Client: My target is an Asp23/Gls24 family envelope stress response protein from Bacillota: MIIKKTTALGDIAVNESVIAKAIIKSALEAGDRIFPATEKGKIIGTYKKIGTGDLSGHFEFEETGNKYKIVFYTVIIFGSSIKSVTETVLDELQNKMQTMFPEYGGELILKIVGVKSKNVAERNIEVKREYEPAG

The starting antibody Fv is: VH: EVQLVESGGGLVQPGGSLRLSCAASGFTFEDYFIHWVRQAPGKGLEWVASILPELDLKSYADSVKGRFTISADTSKNTAYLQMNSLRAEDTAVYYCARQHSRKKKGTVALDYWGQGTLVTVSS VL: DIQMTQSPSSLSASVGDRVTITCRASQSIRNLLAWYQQKPGKAPKLLIYSASTLQSGVPSRFSGSRSGTDFTLTISSLQPEDFATYYCQQSTGSFGRFTFGQGTKVEIK

Predicted starting complex, target first:
Amino acid sequence: MIIKKTTALGDIAVNESVIAKAIIKSALEAGDRIFPATEKGKIIGTYKKIGTGDLSGHFEFEETGNKYKIVFYTVIIFGSSIKSVTETVLDELQNKMQTMFPEYGGELILKIVGVKSKNVAERNIEVKREYEPAG
Amino acid sequence: EVQLVESGGGLVQPGGSLRLSCAASGFTFEDYFIHWVRQAPGKGLEWVASILPELDLKSYADSVKGRFTISADTSKNTAYLQMNSLRAEDTAVYYCARQHSRKKKGTVALDYWGQGTLVTVSS
Amino acid sequence: DIQMTQSPSSLSASVGDRVTITCRASQSIRNLLAWYQQKPGKAPKLLIYSASTLQSGVPSRFSGSRSGTDFTLTISSLQPEDFATYYCQQSTGSFGRFTFGQGTKVEIK
């Protein structure tokens, strides 16, 4: 899906792959503690190895007025601090988004759909970050 | 030390092309927005184009859209501005500049600038 | 786009004077305003970002302030090296859509 708006996101076309790459790059800050996943909890690979095409259809991006919303799905390693992992990822993603779109407020929703040891145990944990425009 | 060095300017006829380079050093090149800002002789500053190499994210001023292409080669820590279909009003000193640290929330200021390269578009 | 109206376009001052330069934004830009100094034949140099935060290495005689959409650069005691052109810049648009004021030339009296 190509996300293109003249006034909502400036004068450029924001490709879905730009948002996917921002997610991937941000999640890499948490190392091997977090995995990209489908909504149903299937691990897609590792953030080190997947490309933006692999994440296509497995995250959501919306824009309304001067606010955007990003939803993405993850599995975390058993024994990891959910707080530490999610803060690391969301802090970096917020920083990337605010650098690109300082005029927008944001809503970042990281959904933990599983916890991995040998197998993936199902989870339904939502971590939401909401912020005002930069400045 | 952070440095930006522009090159590639010169004299060109209207309708011609030039490629500018911005060689960067002293920082993690792919992590920063790089901007091209121009200044016509005796005039003020005008933003031209921007790139964030990490995300291959690009933006252009309306006055150059469709004629100019910004790009980067992270293996060479160099940004480029390909300028096509040049017009007399493109005559300016072209600066490349780095955006303040991406780690600083909400900051969009240009903390390091090159010395500029002159582009003259004249019949 | 957001217009930045900078005033005055030029001024004459003596060493030791207090100098004030103003930028007005055509709409709210919150605190997303920077000030630059440019000397003839040189690239601009960042002085102040986020309206009032002094860039590292910039002398403390420079300060910035905001009142609504009006922004002020103040040089508390003008020095010989401060004779230059000053620009404001807003940065509220999506990545890279900066606009600059027209500039204020500070000349020796």
């Amino acid at each position: 899906m190509i996300i293109k708006k003249t006034t909502a996101l400036g004068d450029i076309a924001v490709n879905e792959s730009v948002i996917a790459k921002a997610i991937i790059k941000s999640a890499l800050e948490a190392g091997d503690r977090i995995f990209p996943a489908t909504e149903k909890g299937k691990i897609i690979g590792t953030y080190k190895k997947i490309g933006t095409g692999d994440l296509s259809g497995h995250f959501e991006f919306e824009e309304t007025g001067n606010k955007y919303k990003i939803v993405f799905y993850t599995v975390i390693i058993f024994g990891s601090s959910i707080k530490s992992v999610t803060e690391t990822v969301l802090d970096e993603l917020q920083n990337k988004m605010q650098t690109m779109f300082p005029e927008y407020g944001g809503e970042l929703i990281l959904k933990i759909v599983g916890v991995k040891s040998k197998n993936v145990a199902e989870r339904n944990i939502e971590v939401k970050r909401e912020y005002e425009p930069a400045g | 030390e952070v440095q930006l060095v522009e090159s590639g300017g010169g004299l060109v006829q209207p309708g011609g092309s030039l490629r500018l380079s911005c060689a960067a050093s002293g920082f993690t090149f792919e992590d920063y927005f790089i901007h091209w800002v121009r200044q016509a002789p005796g005039k003020g500053l005008e933003w031209v184009a921007s790139i964030l190499p990490e995300l291959d994210l690009k933006s252009y001023a309306d006055s150059v859209k469709g004629r100019f292409t910004i790009s980067a080669d992270t293996s060479k820590n160099t940004a480029y501005l390909q300028m096509n279909s040049l017009r007399a009003e493109d005559t300016a000193v072209y600066y490349c500049a780095r955006q303040h640290s991406r780690k600083k929330k909400g900051t969009v200021a240009l903390d390091y600038w090159g010395q500029g390269t002159l582009v003259t578009v004249s019949s | 786009d957001i217009q930045m109206t900078q005033s005055p376009s030029s001024l004459s001052a003596s060493v030791g004077d207090r100098v004030t330069i103003t930028c007005r934004a055509s709409q709210s830009i919150r605190n997303l305003l920077a000030w630059y100094q440019q000397k003839p034949g040189k690239a601009p140099k960042l002085l102040i970002y986020s309206a009032s935060t002094l860039q590292s290495g910039v002398p403390s005689r420079f300060s910035g302030s905001r009142s609504g959409t009006d922004f002020t650069l103040t040089i508390s005691s003008l020095q010989p090296e401060d004779f230059a052109t000053y620009y404001c810049q807003q940065s509220t648009g999506s990545f890279g859509r900066f606009t600059f004021g027209q500039g204020t030339k500070v000349e020796i009296k």

How does it sit?

Consultant: Every structure here is computed, and every verdict on binding comes from prediction rather than measurement. Numbering is sequential along each chain; I label antibody residues heavy or light, and unlabelled ones are the target's.

Heavy F33, L55 and L57 gather around the target's helical M100, while heavy E54 forms a salt bridge with K96. Light S94 and F95 meet the stretch from M100 to E103, and light R30, N31 and L32 hold the tail at A134 and G135.

Client: What about heavy K58V with light S94I?

Consultant: The pair underperforms in silico and yields no reliable pose. Heavy K58 in CDR-H2 only grazes I12, but light S94 in CDR-L3 hydrogen-bonds to E103 and the L9 and G10 backbone. Isoleucine has no hydroxyl, which may be the larger cost.

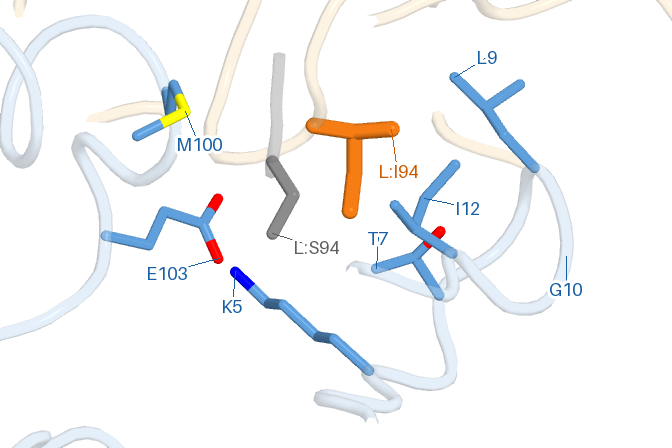
Light S94I near target L9, G10 and E103, with the old side chain gray, the new orange and target residues blue. Only one of the repeated predictions is pictured each time, with dashes for its possible hydrogen bonds; some don't hold up in repeat predictions, and the text doesn't count them.

Client: And heavy L55P with light F95D?

Consultant: This design underperforms in silico, with no dependable placement. Heavy L55 in CDR-H2 covers K21, A22 and M100; light F95 in CDR-L3 covers I12 and M100. Proline constrains the backbone and aspartate brings charge, both plausibly unwelcome on this largely nonpolar surface.

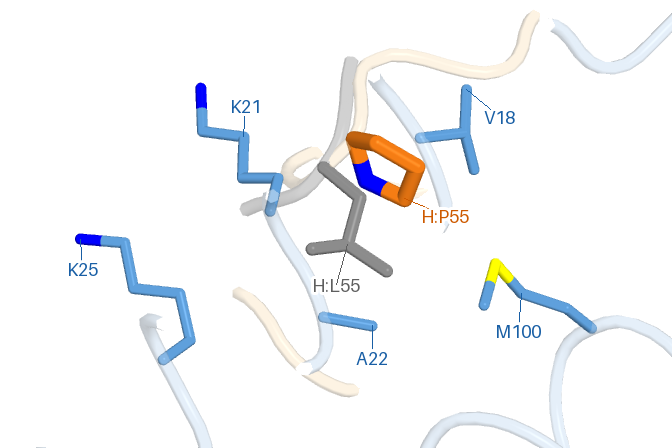
Heavy L55P near target K21, A22 and M100.

Client: What does light T92Y do?

Consultant: It outperforms in silico and becomes the parent sequence. The CDR-L3 threonine hardly reaches P102 and E103, whereas tyrosine rests against E103, and heavy L52 gains contact with M100. The larger ring probably fills unused space.

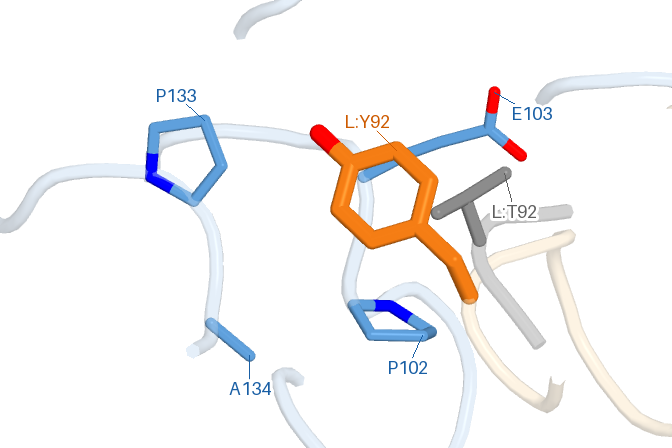
Light T92Y near target P102 and E103.

Client: How about heavy S101T with light F95L?

Consultant: Together they outperform the parent sequence in silico, so both stay. Light L95 keeps phenylalanine's I12 contact and backbone bond to M100, adding V14 and F101, perhaps through a better-fitting shape. Heavy T101 in CDR-H3 brushes N95 and T99, where serine makes no lasting contact. Neither change can be credited alone.

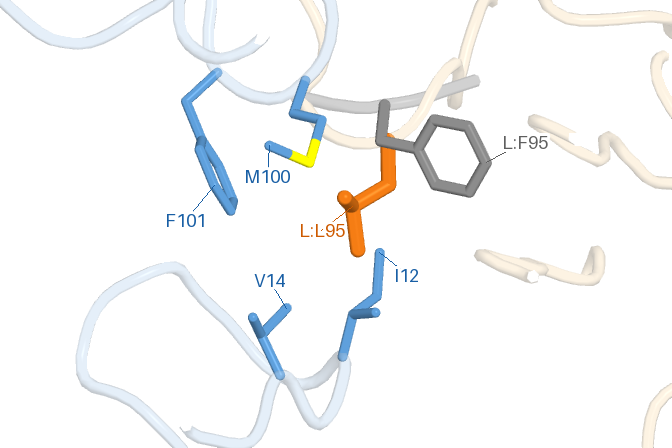
Light F95L near target I12, V14, M100 and F101.

Client: Heavy L55V with light R30F?

Consultant: That underperforms in silico by a wide margin. Light R30 in CDR-L1 hydrogen-bonds to the P133 and A134 backbone; phenylalanine cannot, and only skims G135. Light N31 and L32 lose G135 too, suggesting a loosened tail. Heavy V55 touches V18, K21 and A22 but gives up M100.

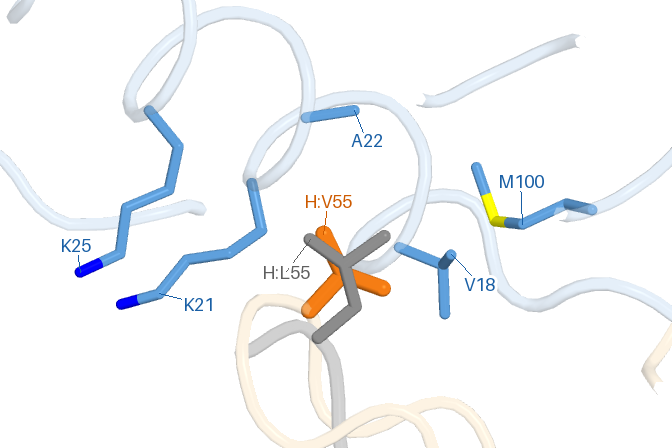
Heavy L55V near target V18, K21, A22 and M100.

Client: What of heavy T101Y and K104Q?

Consultant: In silico, they underperform. Heavy Y101 gains packing on K96 and T99, but heavy K104's salt bridge from CDR-H3 to D91 gives way to a faint glutamine contact with N95. Heavy F33 also leaves T99, so the tyrosine may be displacing a neighbour.

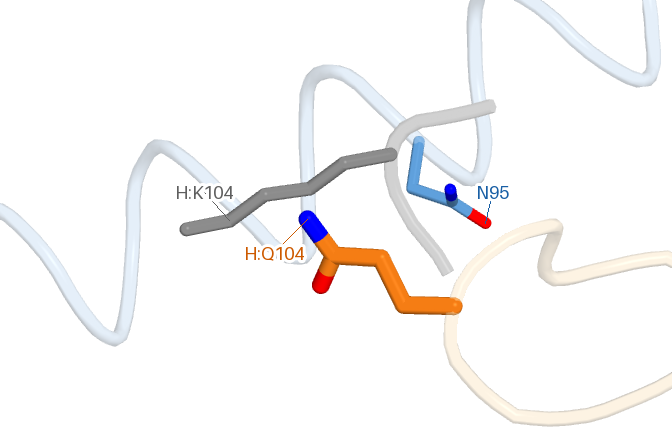
Heavy K104Q near target N95, with the old binder laid onto the new pose.

Client: And heavy T101Q with K105Y?

Consultant: The design roughly ties in silico, and the parent sequence stands. Heavy Q101 loses threonine's faint contacts, and heavy Y105, like the lysine, merely grazes Q98. Little seems to depend on either in this pose.

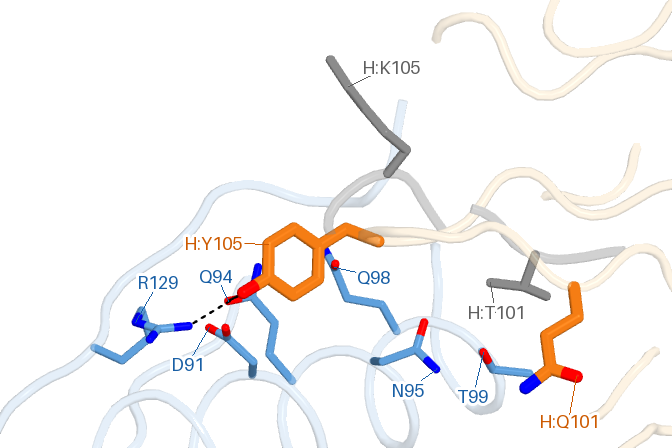
Heavy K105Y and T101Q near target N95, Q98 and T99.

Client: Suppose we take heavy E54K with light L95M?

Consultant: It underperforms heavily in silico. Heavy E54's salt bridge from CDR-H2 to K96 becomes a meeting of positive charges, the likely problem. Light M95 keeps the M100 backbone bond, trading V14 packing for M100.

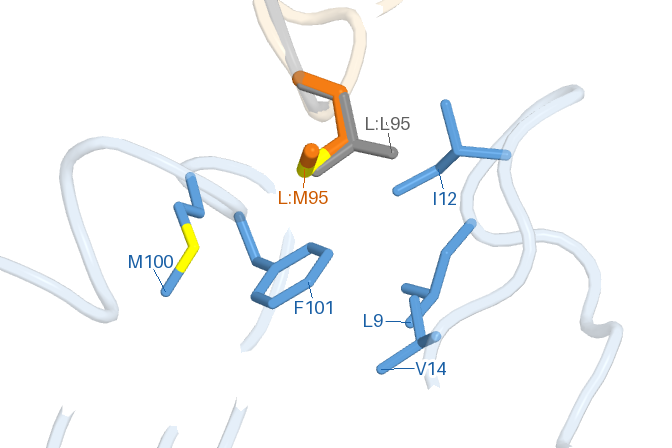
Light L95M near target I12, V14, M100 and F101.

Client: Light R97V by itself?

Consultant: This change underperforms in silico. The CDR-L3 valine keeps arginine's I12 contact and adds L9, while light R30 loses its bond to P133. With several gains elsewhere, the contacts do not clearly explain the result.

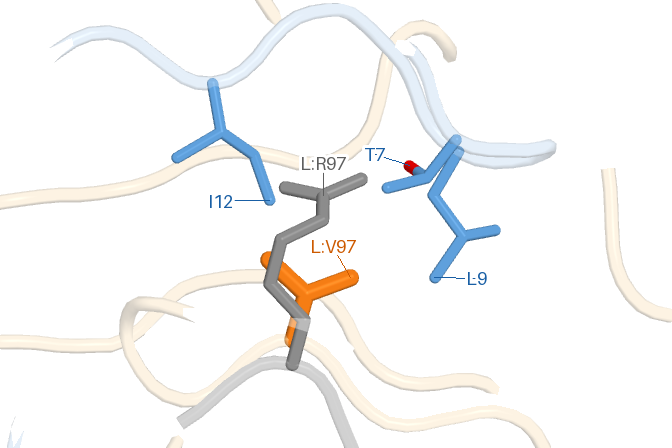
Light R97V near target L9 and I12.

Client: What happens with heavy G106P and V108Y?

Consultant: They outperform in silico and join the parent sequence. Heavy Y108 reaches A134, where valine has no stable contact. Heavy P106 scarcely touches the target, like the glycine, but may stiffen CDR-H3. Heavy T101 and R102 gain hydrogen bonds to N95, and heavy R102 pairs with E92, apparently offsetting the lost D91 salt bridge.

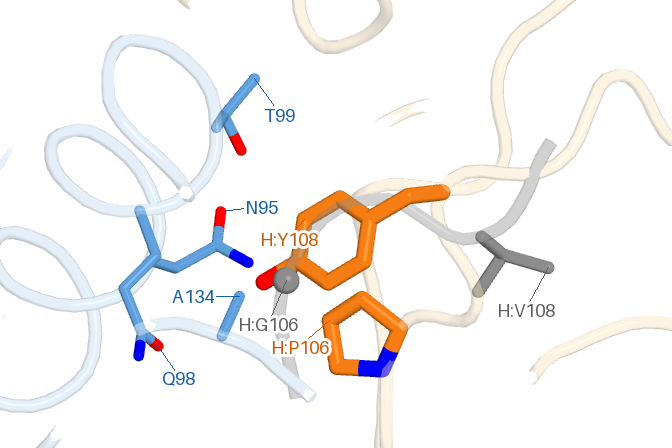
Heavy V108Y and G106P near target N95, Q98 and A134.

Client: How do heavy F33M and I34M fare?

Consultant: This CDR-H1 pair outperforms in silico and is carried forward. Heavy M33 lies against T99 as phenylalanine does, and heavy position 34 stays clear of the target either way. The contacts leave the gain unexplained.

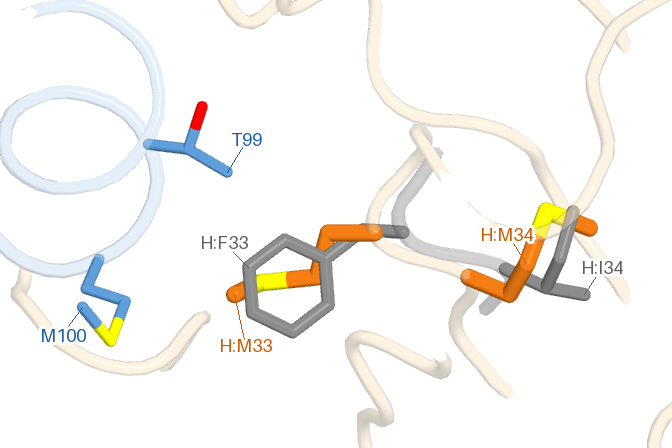
Heavy F33M and I34M near target T99 and M100.

Client: Heavy K105R with light R30G?

Consultant: The combination underperforms in silico. Neither residue at heavy 105 holds the target, whereas light R30 bonds to the backbone of P133, A134 and G135. Glycine leaves only a trace of G135 contact, probably explaining the drop.

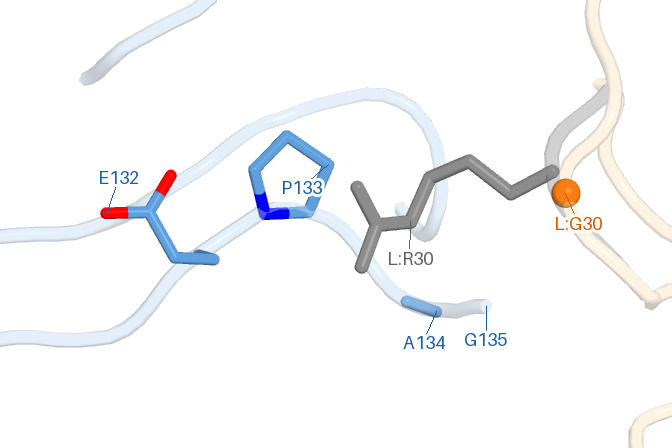
Light R30G near target P133, A134 and G135.

Client: And light N31S with S94E?

Consultant: Against the parent sequence, it underperforms in silico. Light E94 adds I12 packing but replaces serine's bonds to E103 with a like charge, presumably repulsive. The shorter light S31 nearly loses G135.

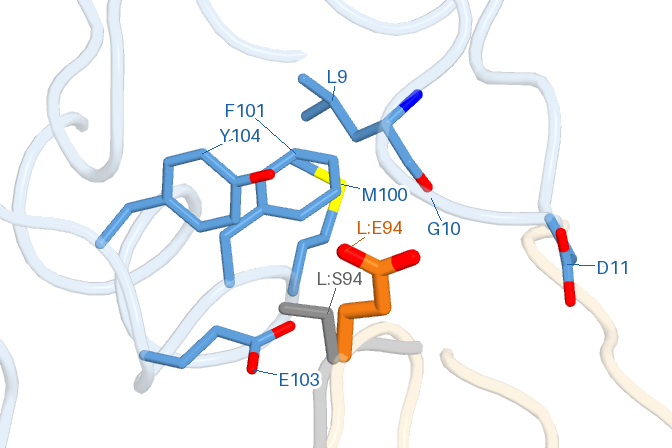
Light S94E near target F101 and E103.

Client: What about light R30L and L32R?

Consultant: They badly underperform in silico. Light L30 touches G135 without arginine's hydrogen bonds, and light R32 exchanges A134 for P102. Moving the arginine along CDR-L1 does not appear to restore the hold on the tail.

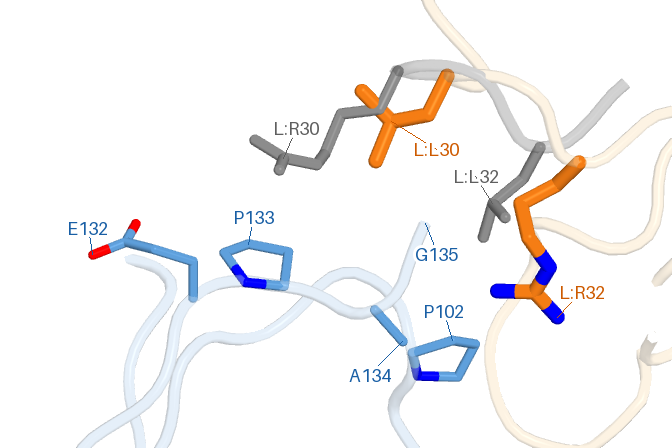
Light R30L and L32R near target P102, A134 and G135.

Client: Heavy L55F with L57V?

Consultant: In silico it comes out about level, so the parent sequence stays. Heavy F55 retains K21, A22, K96 and M100, heavy V57 retains M100, and both add V18. The patch seems to tolerate other hydrophobic shapes while it remains covered.

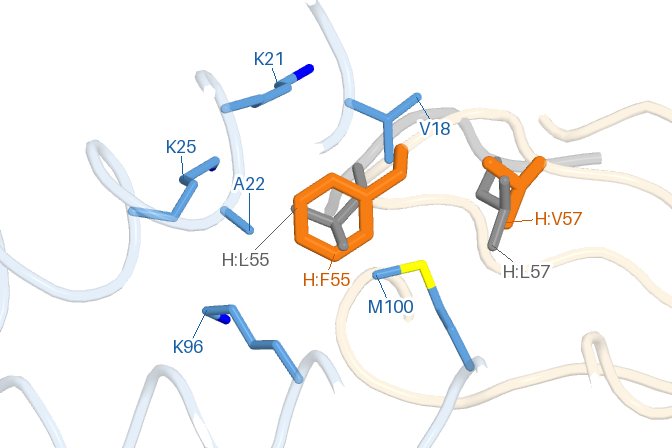
Heavy L55F and L57V near target V18, K21, A22 and M100.

Client: And heavy L55D with light L32T?

Consultant: Here the design underperforms sharply in silico. Heavy D55 abandons leucine's packing and only brushes K21, while light T32 keeps A134 but loses G135. Despite the nearby lysines, nonpolar coverage seems more valuable than negative charge at heavy 55.

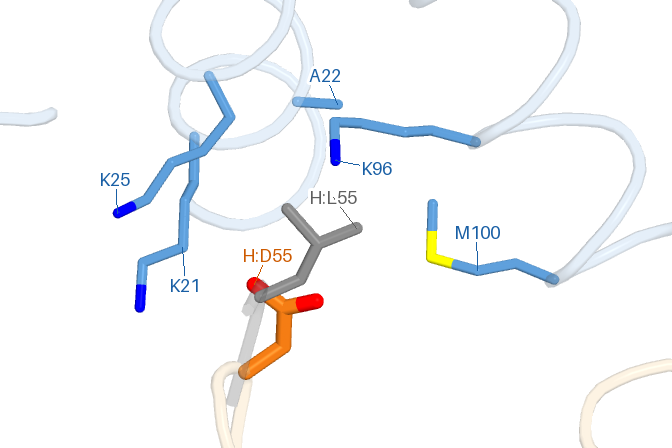
Heavy L55D near target K21, A22, K96 and M100.

Client: How about heavy T101L with light S94I?

Consultant: It underperforms in silico by a long way. Heavy L101 preserves threonine's contacts with N95 and T99. Light I94 packs more broadly, on I12, F101, E103 and Y104, but loses the bonds to E103, and light L95 slips off F101. Added bulk apparently cannot replace serine's hydrogen bonding.

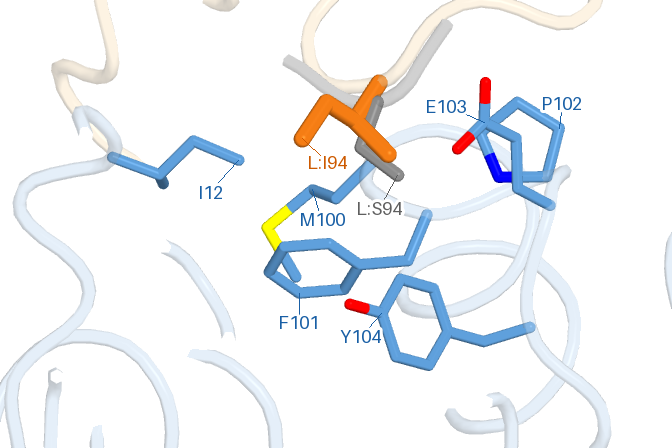
Light S94I near target I12, F101, E103 and Y104.

Client: Which design is best overall?

Consultant: The one carrying heavy F33M, I34M, S101T, G106P and V108Y with light T92Y and F95L. It far outperforms the start in silico, with a confidently predicted interface.

Its sequence is: VH: EVQLVESGGGLVQPGGSLRLSCAASGFTFEDYMMHWVRQAPGKGLEWVASILPELDLKSYADSVKGRFTISADTSKNTAYLQMNSLRAEDTAVYYCARQHTRKKKPTYALDYWGQGTLVTVSS VL: DIQMTQSPSSLSASVGDRVTITCRASQSIRNLLAWYQQKPGKAPKLLIYSASTLQSGVPSRFSGSRSGTDFTLTISSLQPEDFATYYCQQSYGSLGRFTFGQGTKVEIK

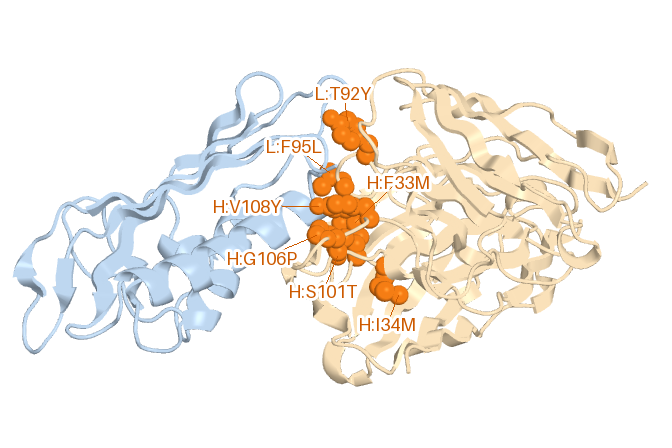
The final complex, with the target pale blue, the binder pale orange and side chains that differ from the start as orange spheres.

Client: So what does this target want from a binder?

Consultant: The predictions favor hydrophobic side chains at heavy 55 and 57 over M100, leucine at light 95 against I12 and F101, and methionine at heavy 33 on T99. Tyrosines at light 92 and heavy 108 extend that surface to E103, P102 and A134, while heavy T101 meets N95 and T99.

They also favor well-placed polar groups: acidic heavy E54 facing K96, small light S94 bonding to E103, and light R30 bonding to the tail's backbone beside light N31 and L32.

Avoid like charges facing K96 or E103, aspartate in the hydrophobic patches, shrinking heavy L55, and replacing light R30, S94 or R97. Most of these lessons come from paired changes, so individual contributions remain inferences.